# A nanobody against an RpiR family regulator

The target is an RpiR family transcriptional regulator from Enterobacter cancerogenus, possibly just one domain of it. The site lies toward the N-terminus of this sequence, across helices and the loop between them.

Target sequence: MKNYIIKLKDNISKLAPGERKIAEYLLNNLDDLNGLSSKNMSMIVGVAQSSISKFCKKMGAKGFSELKLSLLLEHNKNQAEIKRNPHLHGSTNSNDTLPIIAEKLLHSNIESMRNTIDNLDF

Starting nanobody: QVQLQESGGGLVQPGGSLRLSCAASGFTFSRKSMRWYRQAPGEEREFVAFINRKGNWINYADSVKGRFTISRDNGKNTLYLQMNSLKPEDTAVYFCVAGGGYYGDSWGQGTQVTVSS

Predicted complex (target, then binder):
Amino acid sequence: MKNYIIKLKDNISKLAPGERKIAEYLLNNLDDLNGLSSKNMSMIVGVAQSSISKFCKKMGAKGFSELKLSLLLEHNKNQAEIKRNPHLHGSTNSNDTLPIIAEKLLHSNIESMRNTIDNLDF
Amino acid sequence: QVQLQESGGGLVQPGGSLRLSCAASGFTFSRKSMRWYRQAPGEEREFVAFINRKGNWINYADSVKGRFTISRDNGKNTLYLQMNSLKPEDTAVYFCVAGGGYYGDSWGQGTQVTVSS
Repeated sequence: MKNYIIKLKDNISKLAPGERKIAEYLLNNLDDLNGLSSKNMSMIVGVAQSSISKFCKKMGAKGFSELKLSLLLEHNKNQAEIKRNPHLHGSTNSNDTLPIIAEKLLHSNIESMRNTIDNLDF
Repeated sequence: QVQLQESGGGLVQPGGSLRLSCAASGFTFSRKSMRWYRQAPGEEREFVAFINRKGNWINYADSVKGRFTISRDNGKNTLYLQMNSLKPEDTAVYFCVAGGGYYGDSWGQGTQVTVSS
């Protein structure tokens, strides 16, 4: 069973300080993992990239990319039960120019496609 | 077009305070994590502070913990950095950074902070 969210939660009190920083970041930023590189995470968390790689392997993943993908899939699966009612947040400002309105609609559609892809079982 | 405009930099004496602002436009501010970086002359850019999209997870570089406070106002599309107890080693150009975009991170032009007696 690849339930990394529960595994992180259950083990967090037993982790070394550097490992705990990694786990706390991941658990508190599950909505914001898409596009995250290990280099950026290393800087934000204050640990070496090699420590991130070692931690991912300790958790049973091949590396950061696999752990990140698994966390995203688990998180989106949990959110799919809540999001059976579509969230229509197509807010546009009446002061927006036509180019701004088009960009906002494009960005909203991209985010909707990402959520759909993230909810797929592969 | 993504735009990040920093302001609030200037000259201040040691022990003083400054508040930096970053006005954001051209993207959905509330969907982006935000960061402050700084760069002293001849140095590489250094991480200062991070705030997630909701503003409920924050981290700082060890060198600024307890002195700096990052915050955001998603209603005003503005990122802030309150800098207290400033030291000469805080002298740098400070950059506002929006992360996690399709094309990578977006950077502002920077604002100069100079701490000198």

Numbering runs sequentially along each chain, not by an antibody scheme. All structures and outcomes are computed rather than measured, with changes in binding reflecting how a structure prediction model rates each interface. Each design is made from, and compared with, the best so far, called the reference.

## CDR2 and CDR3 in the starting nanobody

What does K54S do in CDR2? Predicted binding is about the same. K54 forms a salt bridge with target D31, while serine makes no lasting contact, so that charge pair appears dispensable. The starting design remains the reference.

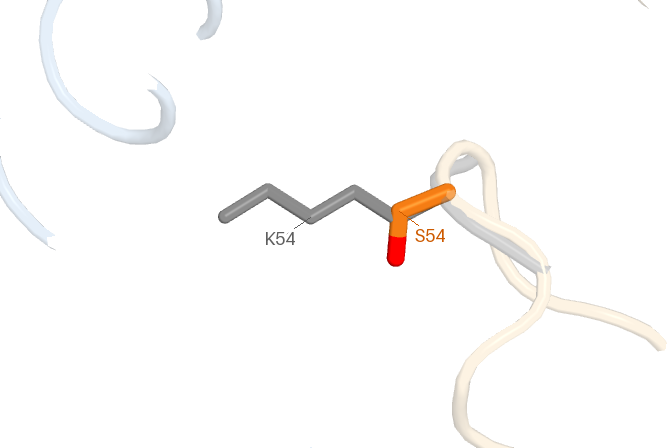
K54S, with the old side chain gray and the new one orange; target residues, blue in close-ups, are too distant to appear here. These views use one predicted model apiece and draw its polar contacts as dashes; the text follows the consensus of the predictions, so the two can differ.

How does Y102F in CDR3 fare? Predicted affinity hardly changes, and the edit is not kept. The tyrosine has no steady partner, and the phenylalanine rests against target T116, outside the main site, to no evident benefit.

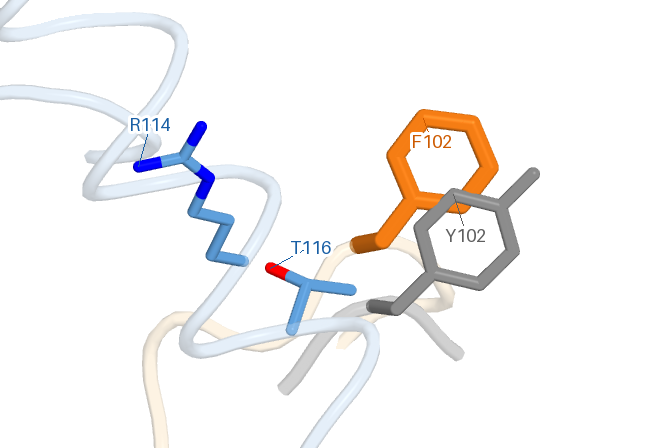
Y102F beside target R114 and T116.

What happens with W57F+Y102F? The pair is predicted to weaken binding and is dropped. W57 in CDR2 lies against target Y25, N28, N29 and I44, whereas the variant cannot be placed reliably. Since Y102F alone is neutral, the smaller ring at 57 is the likelier cause.

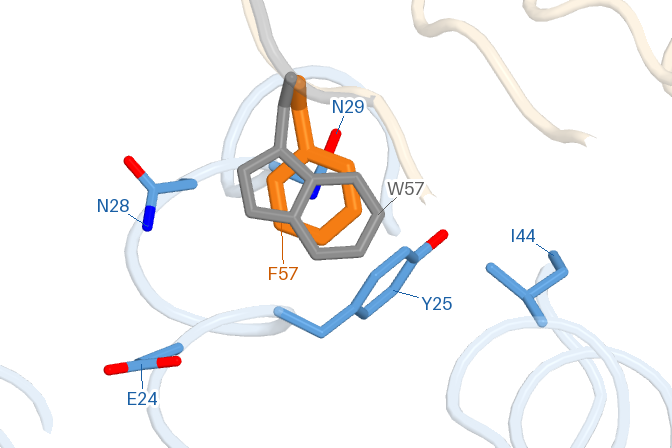
W57F laid onto the reference pose, near target E24, Y25, N28, N29 and I44.

## CDR2 and the target helices

What follows from W57Y+N59R? Predicted affinity is higher, and this design becomes the reference. Y57 keeps the tryptophan's contacts with target Y25 and N28, trading N29 and I44 for E24. N59 donates a hydrogen bond to the backbone of target I44; the longer R59 bonds to the backbones of I44 and V45 and lies against both, despite the like charge of target K21 nearby. Either edit, or both, could supply the gain.

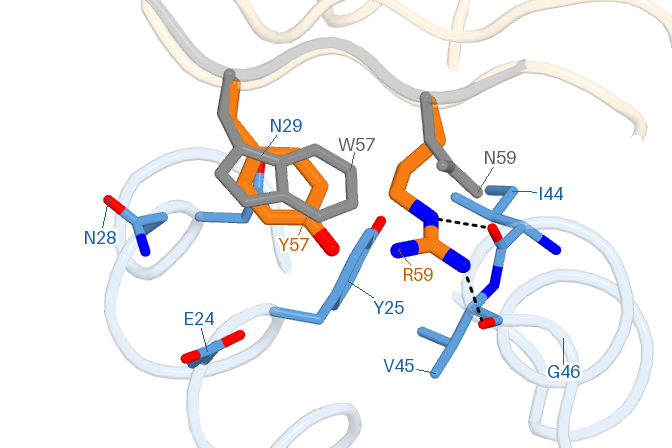
W57Y+N59R, with target E24, Y25, N28, N29, I44 and V45.

How does Y57N compare? The design is far less likely to bind, by the model, so Y57 stays. The tyrosine covers target E24, Y25 and N28, and with asparagine no dependable pose emerges. A small amide probably cannot replace that broad ring surface.

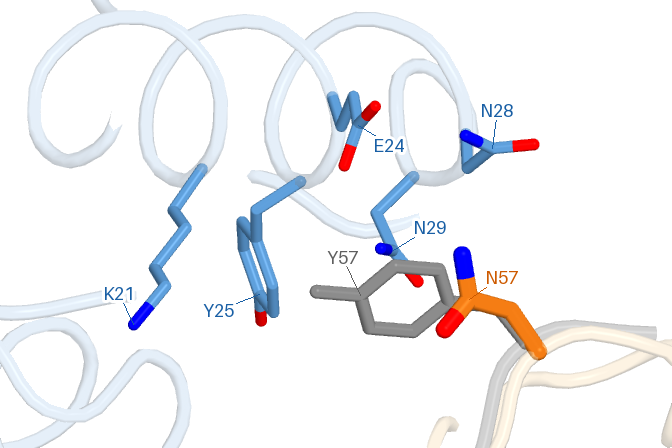
Y57N laid onto the reference pose, near target E24, Y25 and N28.

What is the effect of N52D+R59K? Predicted binding is much weaker, and neither edit is kept. In the reference, N52 hydrogen-bonds to the backbone of target N28, and R59 to that of target I44 and V45; the variant's placement is uncertain. Aspartate lacks asparagine's hydrogen-bond donor, and lysine lacks arginine's forked tip, but their effects cannot be separated here.

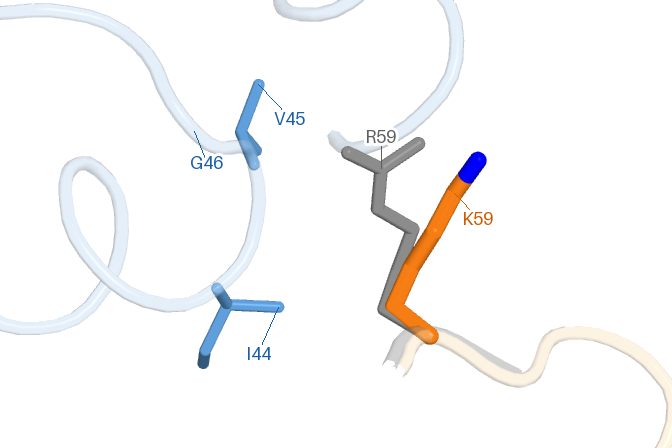
R59K laid onto the reference pose, beside target I44, V45 and G46.

And N52L+Y102F? This design is far inferior by the score and is discarded. The reference has N52 bonded to target N28 and Y102 grazing target N34, while the variant finds no convincing pose. Given the earlier neutrality of Y102F, suspicion falls on leucine, whose side chain cannot form hydrogen bonds.

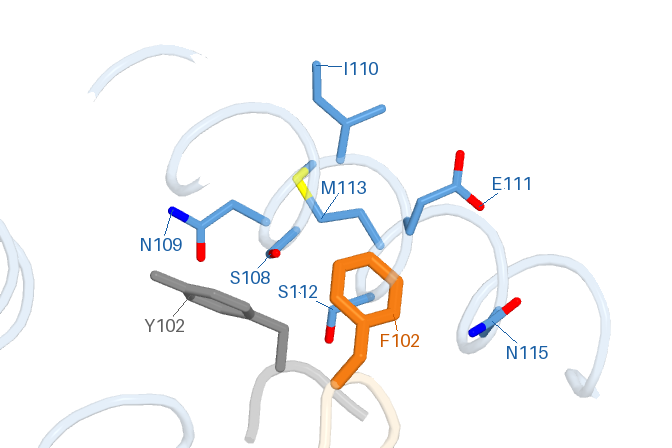
Y102F laid onto the reference pose, with target S108 through M113 and N115.

## Positions 102 in CDR3 and 59 in CDR2

What does Y102E do? It is predicted to strengthen binding and joins the reference. Y102 only brushes target N34, and glutamate has no persistent partner, so the contacts do not explain the gain.

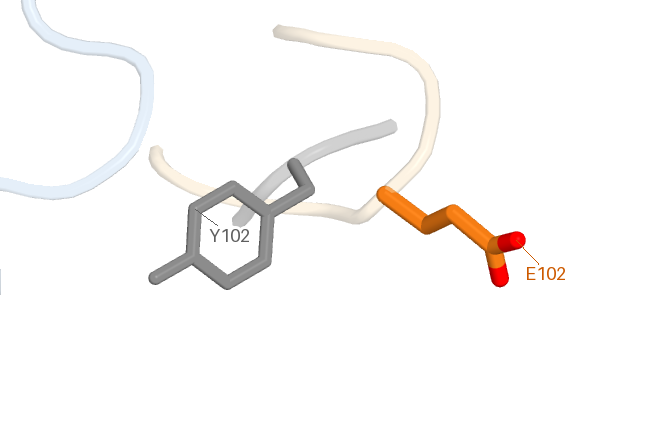
Y102E, with no target residue near enough to draw.

How does R59T fare? The score is essentially level, and R59 stays. Threonine keeps the hydrogen bond to the backbone of target I44, but gives up the bond to V45 and the packing against both. Removing a positive charge near target K21 may offset those losses.

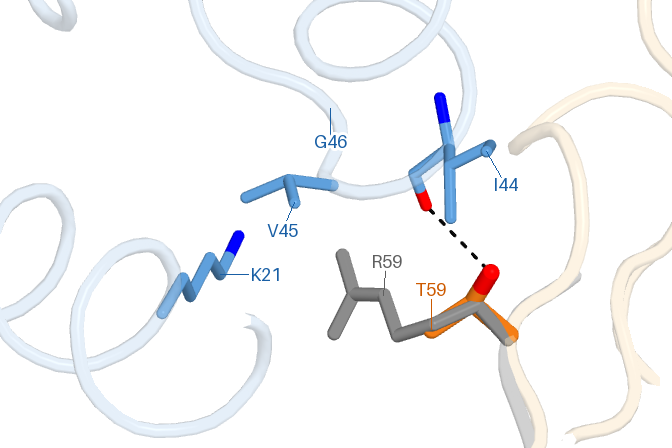
R59T beside target K21, I44, V45 and G46.

What about R59N, which restores the starting residue? Predicted affinity is lower, so the reference stands. Asparagine still bonds to the backbones of target I44 and V45 but lacks arginine's packing, and binder S33 in CDR1 loses its hydrogen bonds to target D32. Because threonine also forgoes the packing without penalty, the loss at S33 may be the better explanation.

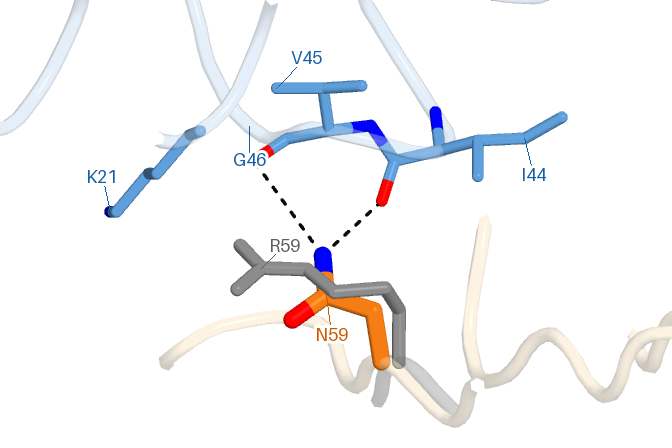
R59N beside target K21, I44, V45 and G46.

## Around the target loop and its neighboring helix

What comes of G100F in CDR3? Predicted binding is stronger, and the edit is carried forward. Glycine skims target D32 and N34, while phenylalanine lightly touches target G35, and binder D105 loses a hydrogen bond to target N40. These sparse contacts do not account for the improvement, though replacing a flexible glycine may steady CDR3.

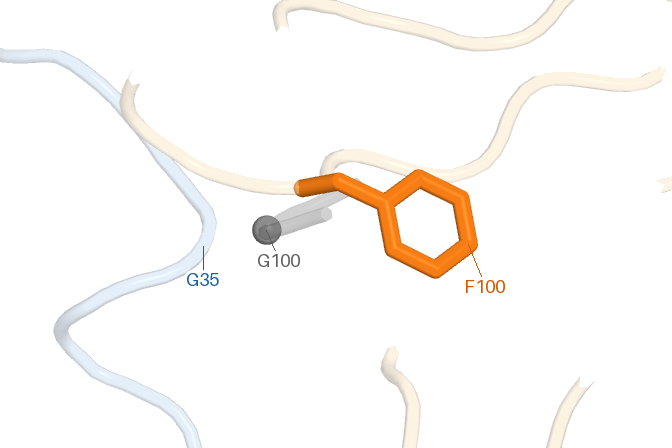
G100F near target G35.

How does N52T in CDR2 compare? It is predicted to weaken binding sharply and is rejected. N52 bonds to the backbone of target N28, whereas the threonine variant has no trustworthy pose. With aspartate and leucine also appearing in poor designs, the position seems to need both the reach and the donor group of asparagine.

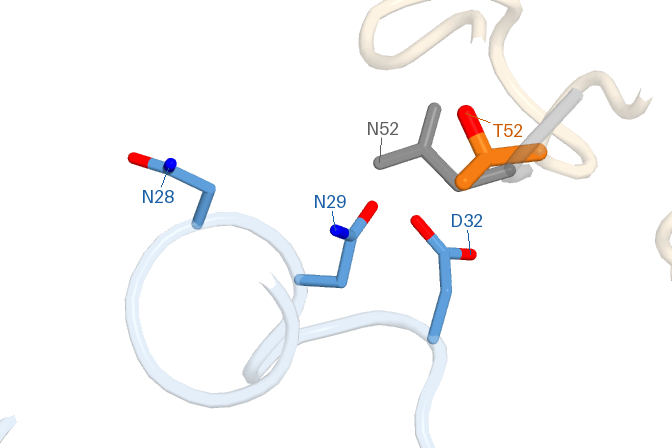
N52T beside target N28, N29 and D32.

What does Y57N do now that E102 and F100 are present? Predicted affinity is again far lower, and Y57 remains. Without the ring against target E24, Y25 and N28, the model cannot seat the nanobody with confidence. The CDR3 edits apparently do not compensate.

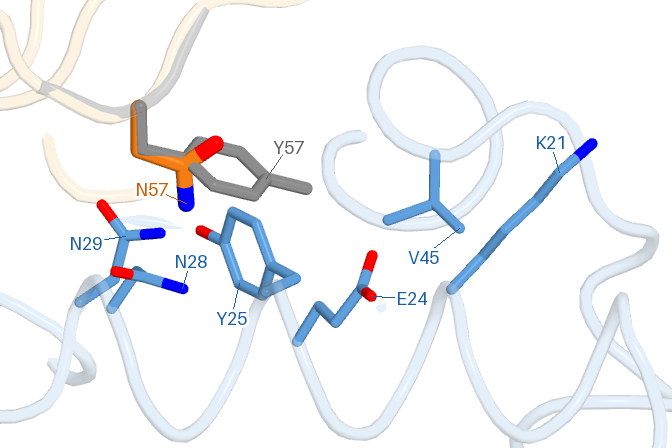
Y57N laid onto the reference pose, near target K21, E24, Y25, N28, N29 and V45.

What happens with G99T in CDR3? The design is less likely to bind, by the model, so glycine stays. G99 has no steady contact; threonine presses against target G35, and the pose shifts. The added side chain may push the binder out of a better arrangement.

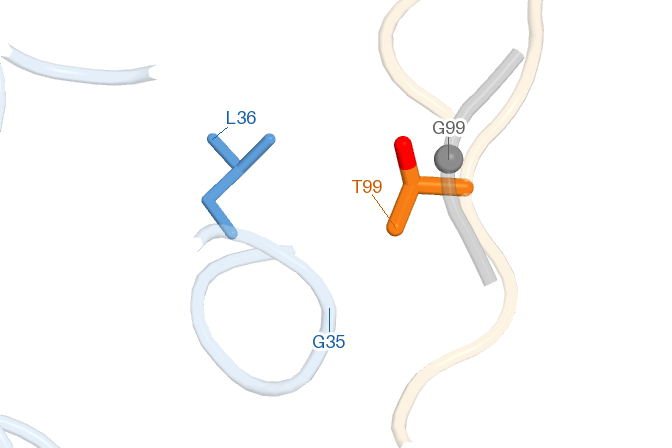
G99T beside target G35 and L36.

How does Y57D fare? It is far inferior by the score and is not kept. Aspartate touches target N28 and hydrogen-bonds to N29, but loses the ring's contacts with E24 and Y25. The binder moves, bringing R59 against target Y25 and D105 into a hydrogen bond with target N40. These new contacts seem a poor substitute for aromatic packing, and a negative charge near target E24 may add to the cost.

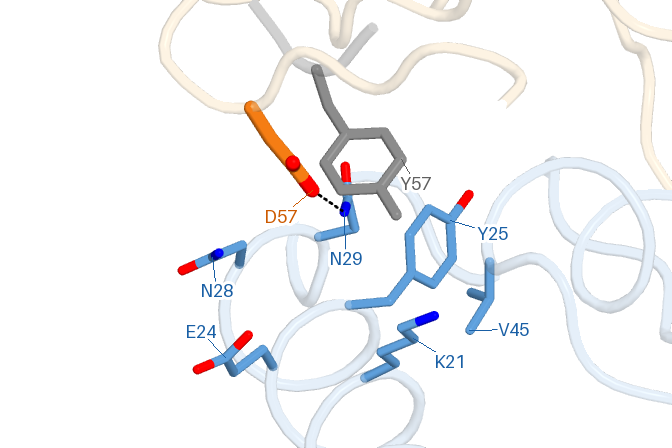
Y57D among target K21, E24, Y25, N28, N29 and V45.

## CDR3 near target N40

What results from Y103N+D105E? The design is superior by the score and becomes the reference. Neither residue at 103 holds a target contact, and both acids at 105 only graze target N40. Binder R53 gains packing against target D32, which suggests an indirect effect that cannot be assigned to either edit.

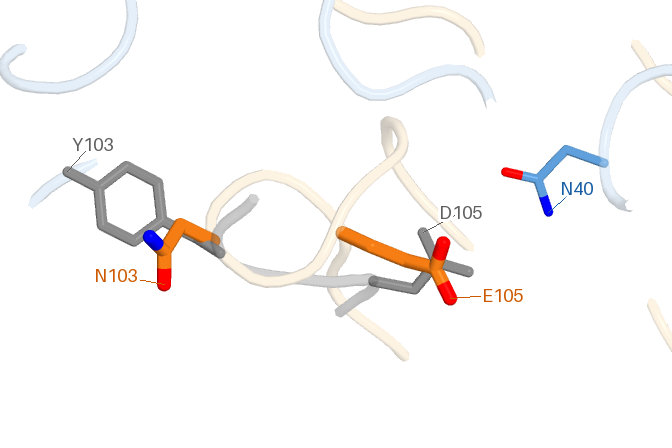
Y103N+D105E, with target N40.

What does F100G, a return to glycine, do here? Predicted binding is much weaker, so F100 stays. In this reference the ring nestles against target G35, L36, N40 and I44. Glycine instead makes backbone hydrogen bonds to target S37 and N40. Binder R35, F50 and N52 gain contacts with target N40, L36 and N29 respectively, while binder S33 loses its bond to target D32. The added contacts apparently cannot replace the surface that the ring covers.

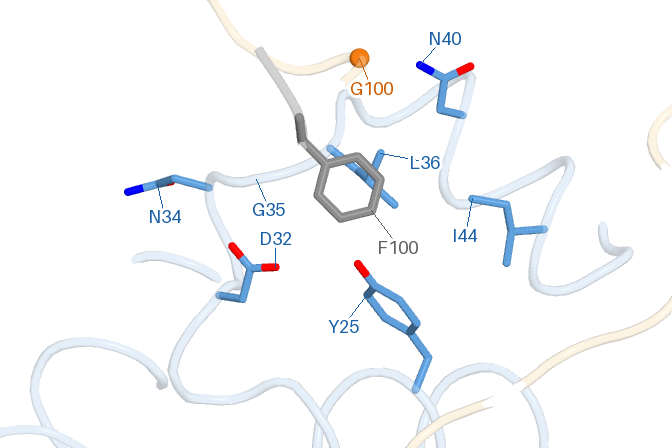
F100G among target Y25, D32, N34, G35, L36, N40 and I44.

## The whole interface

The best design carries W57Y+N59R+G100F+Y102E+Y103N+D105E. Its predicted binding is far stronger than the starting nanobody's, and its interface is modelled with confidence.

Final nanobody: QVQLQESGGGLVQPGGSLRLSCAASGFTFSRKSMRWYRQAPGEEREFVAFINRKGNYIRYADSVKGRFTISRDNGKNTLYLQMNSLKPEDTAVYFCVAGFGENGESWGQGTQVTVSS

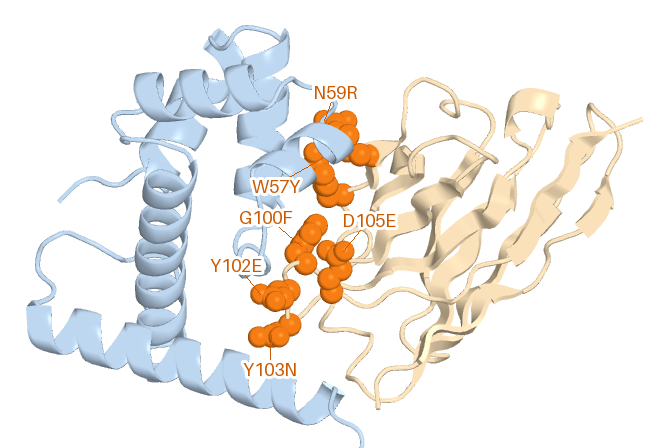
The final complex, with the target pale blue, the binder pale orange and side chains that differ from the start as orange spheres.

The predictions favor aromatic rings at two binder positions: tyrosine at 57, against target Y25 and N28, and phenylalanine at 100, against target G35, L36, N40 and I44. They also favor asparagine at 52, bonded to the backbone of target N28, and arginine or threonine at 59, beside target I44. Binder E102 and the N103 and E105 pair are favored without a clear direct contact, while K54 appears optional.

Unedited positions complete the modelled interface, though their importance is untested. Binder R35, Y37, F47 and F50 together cover target M43 and I44, binder S33 and R53 engage the acidic target pair D31 and D32, and binder G101 bonds backbone to backbone with target G35.

The predictions argue against small polar residues at 57, and probably phenylalanine there too, as well as against replacing N52, putting threonine at 99, or restoring asparagine at 59 or glycine at 100. At both 57 and 100, they favor keeping the ring's packing over exchanging it for new hydrogen bonds.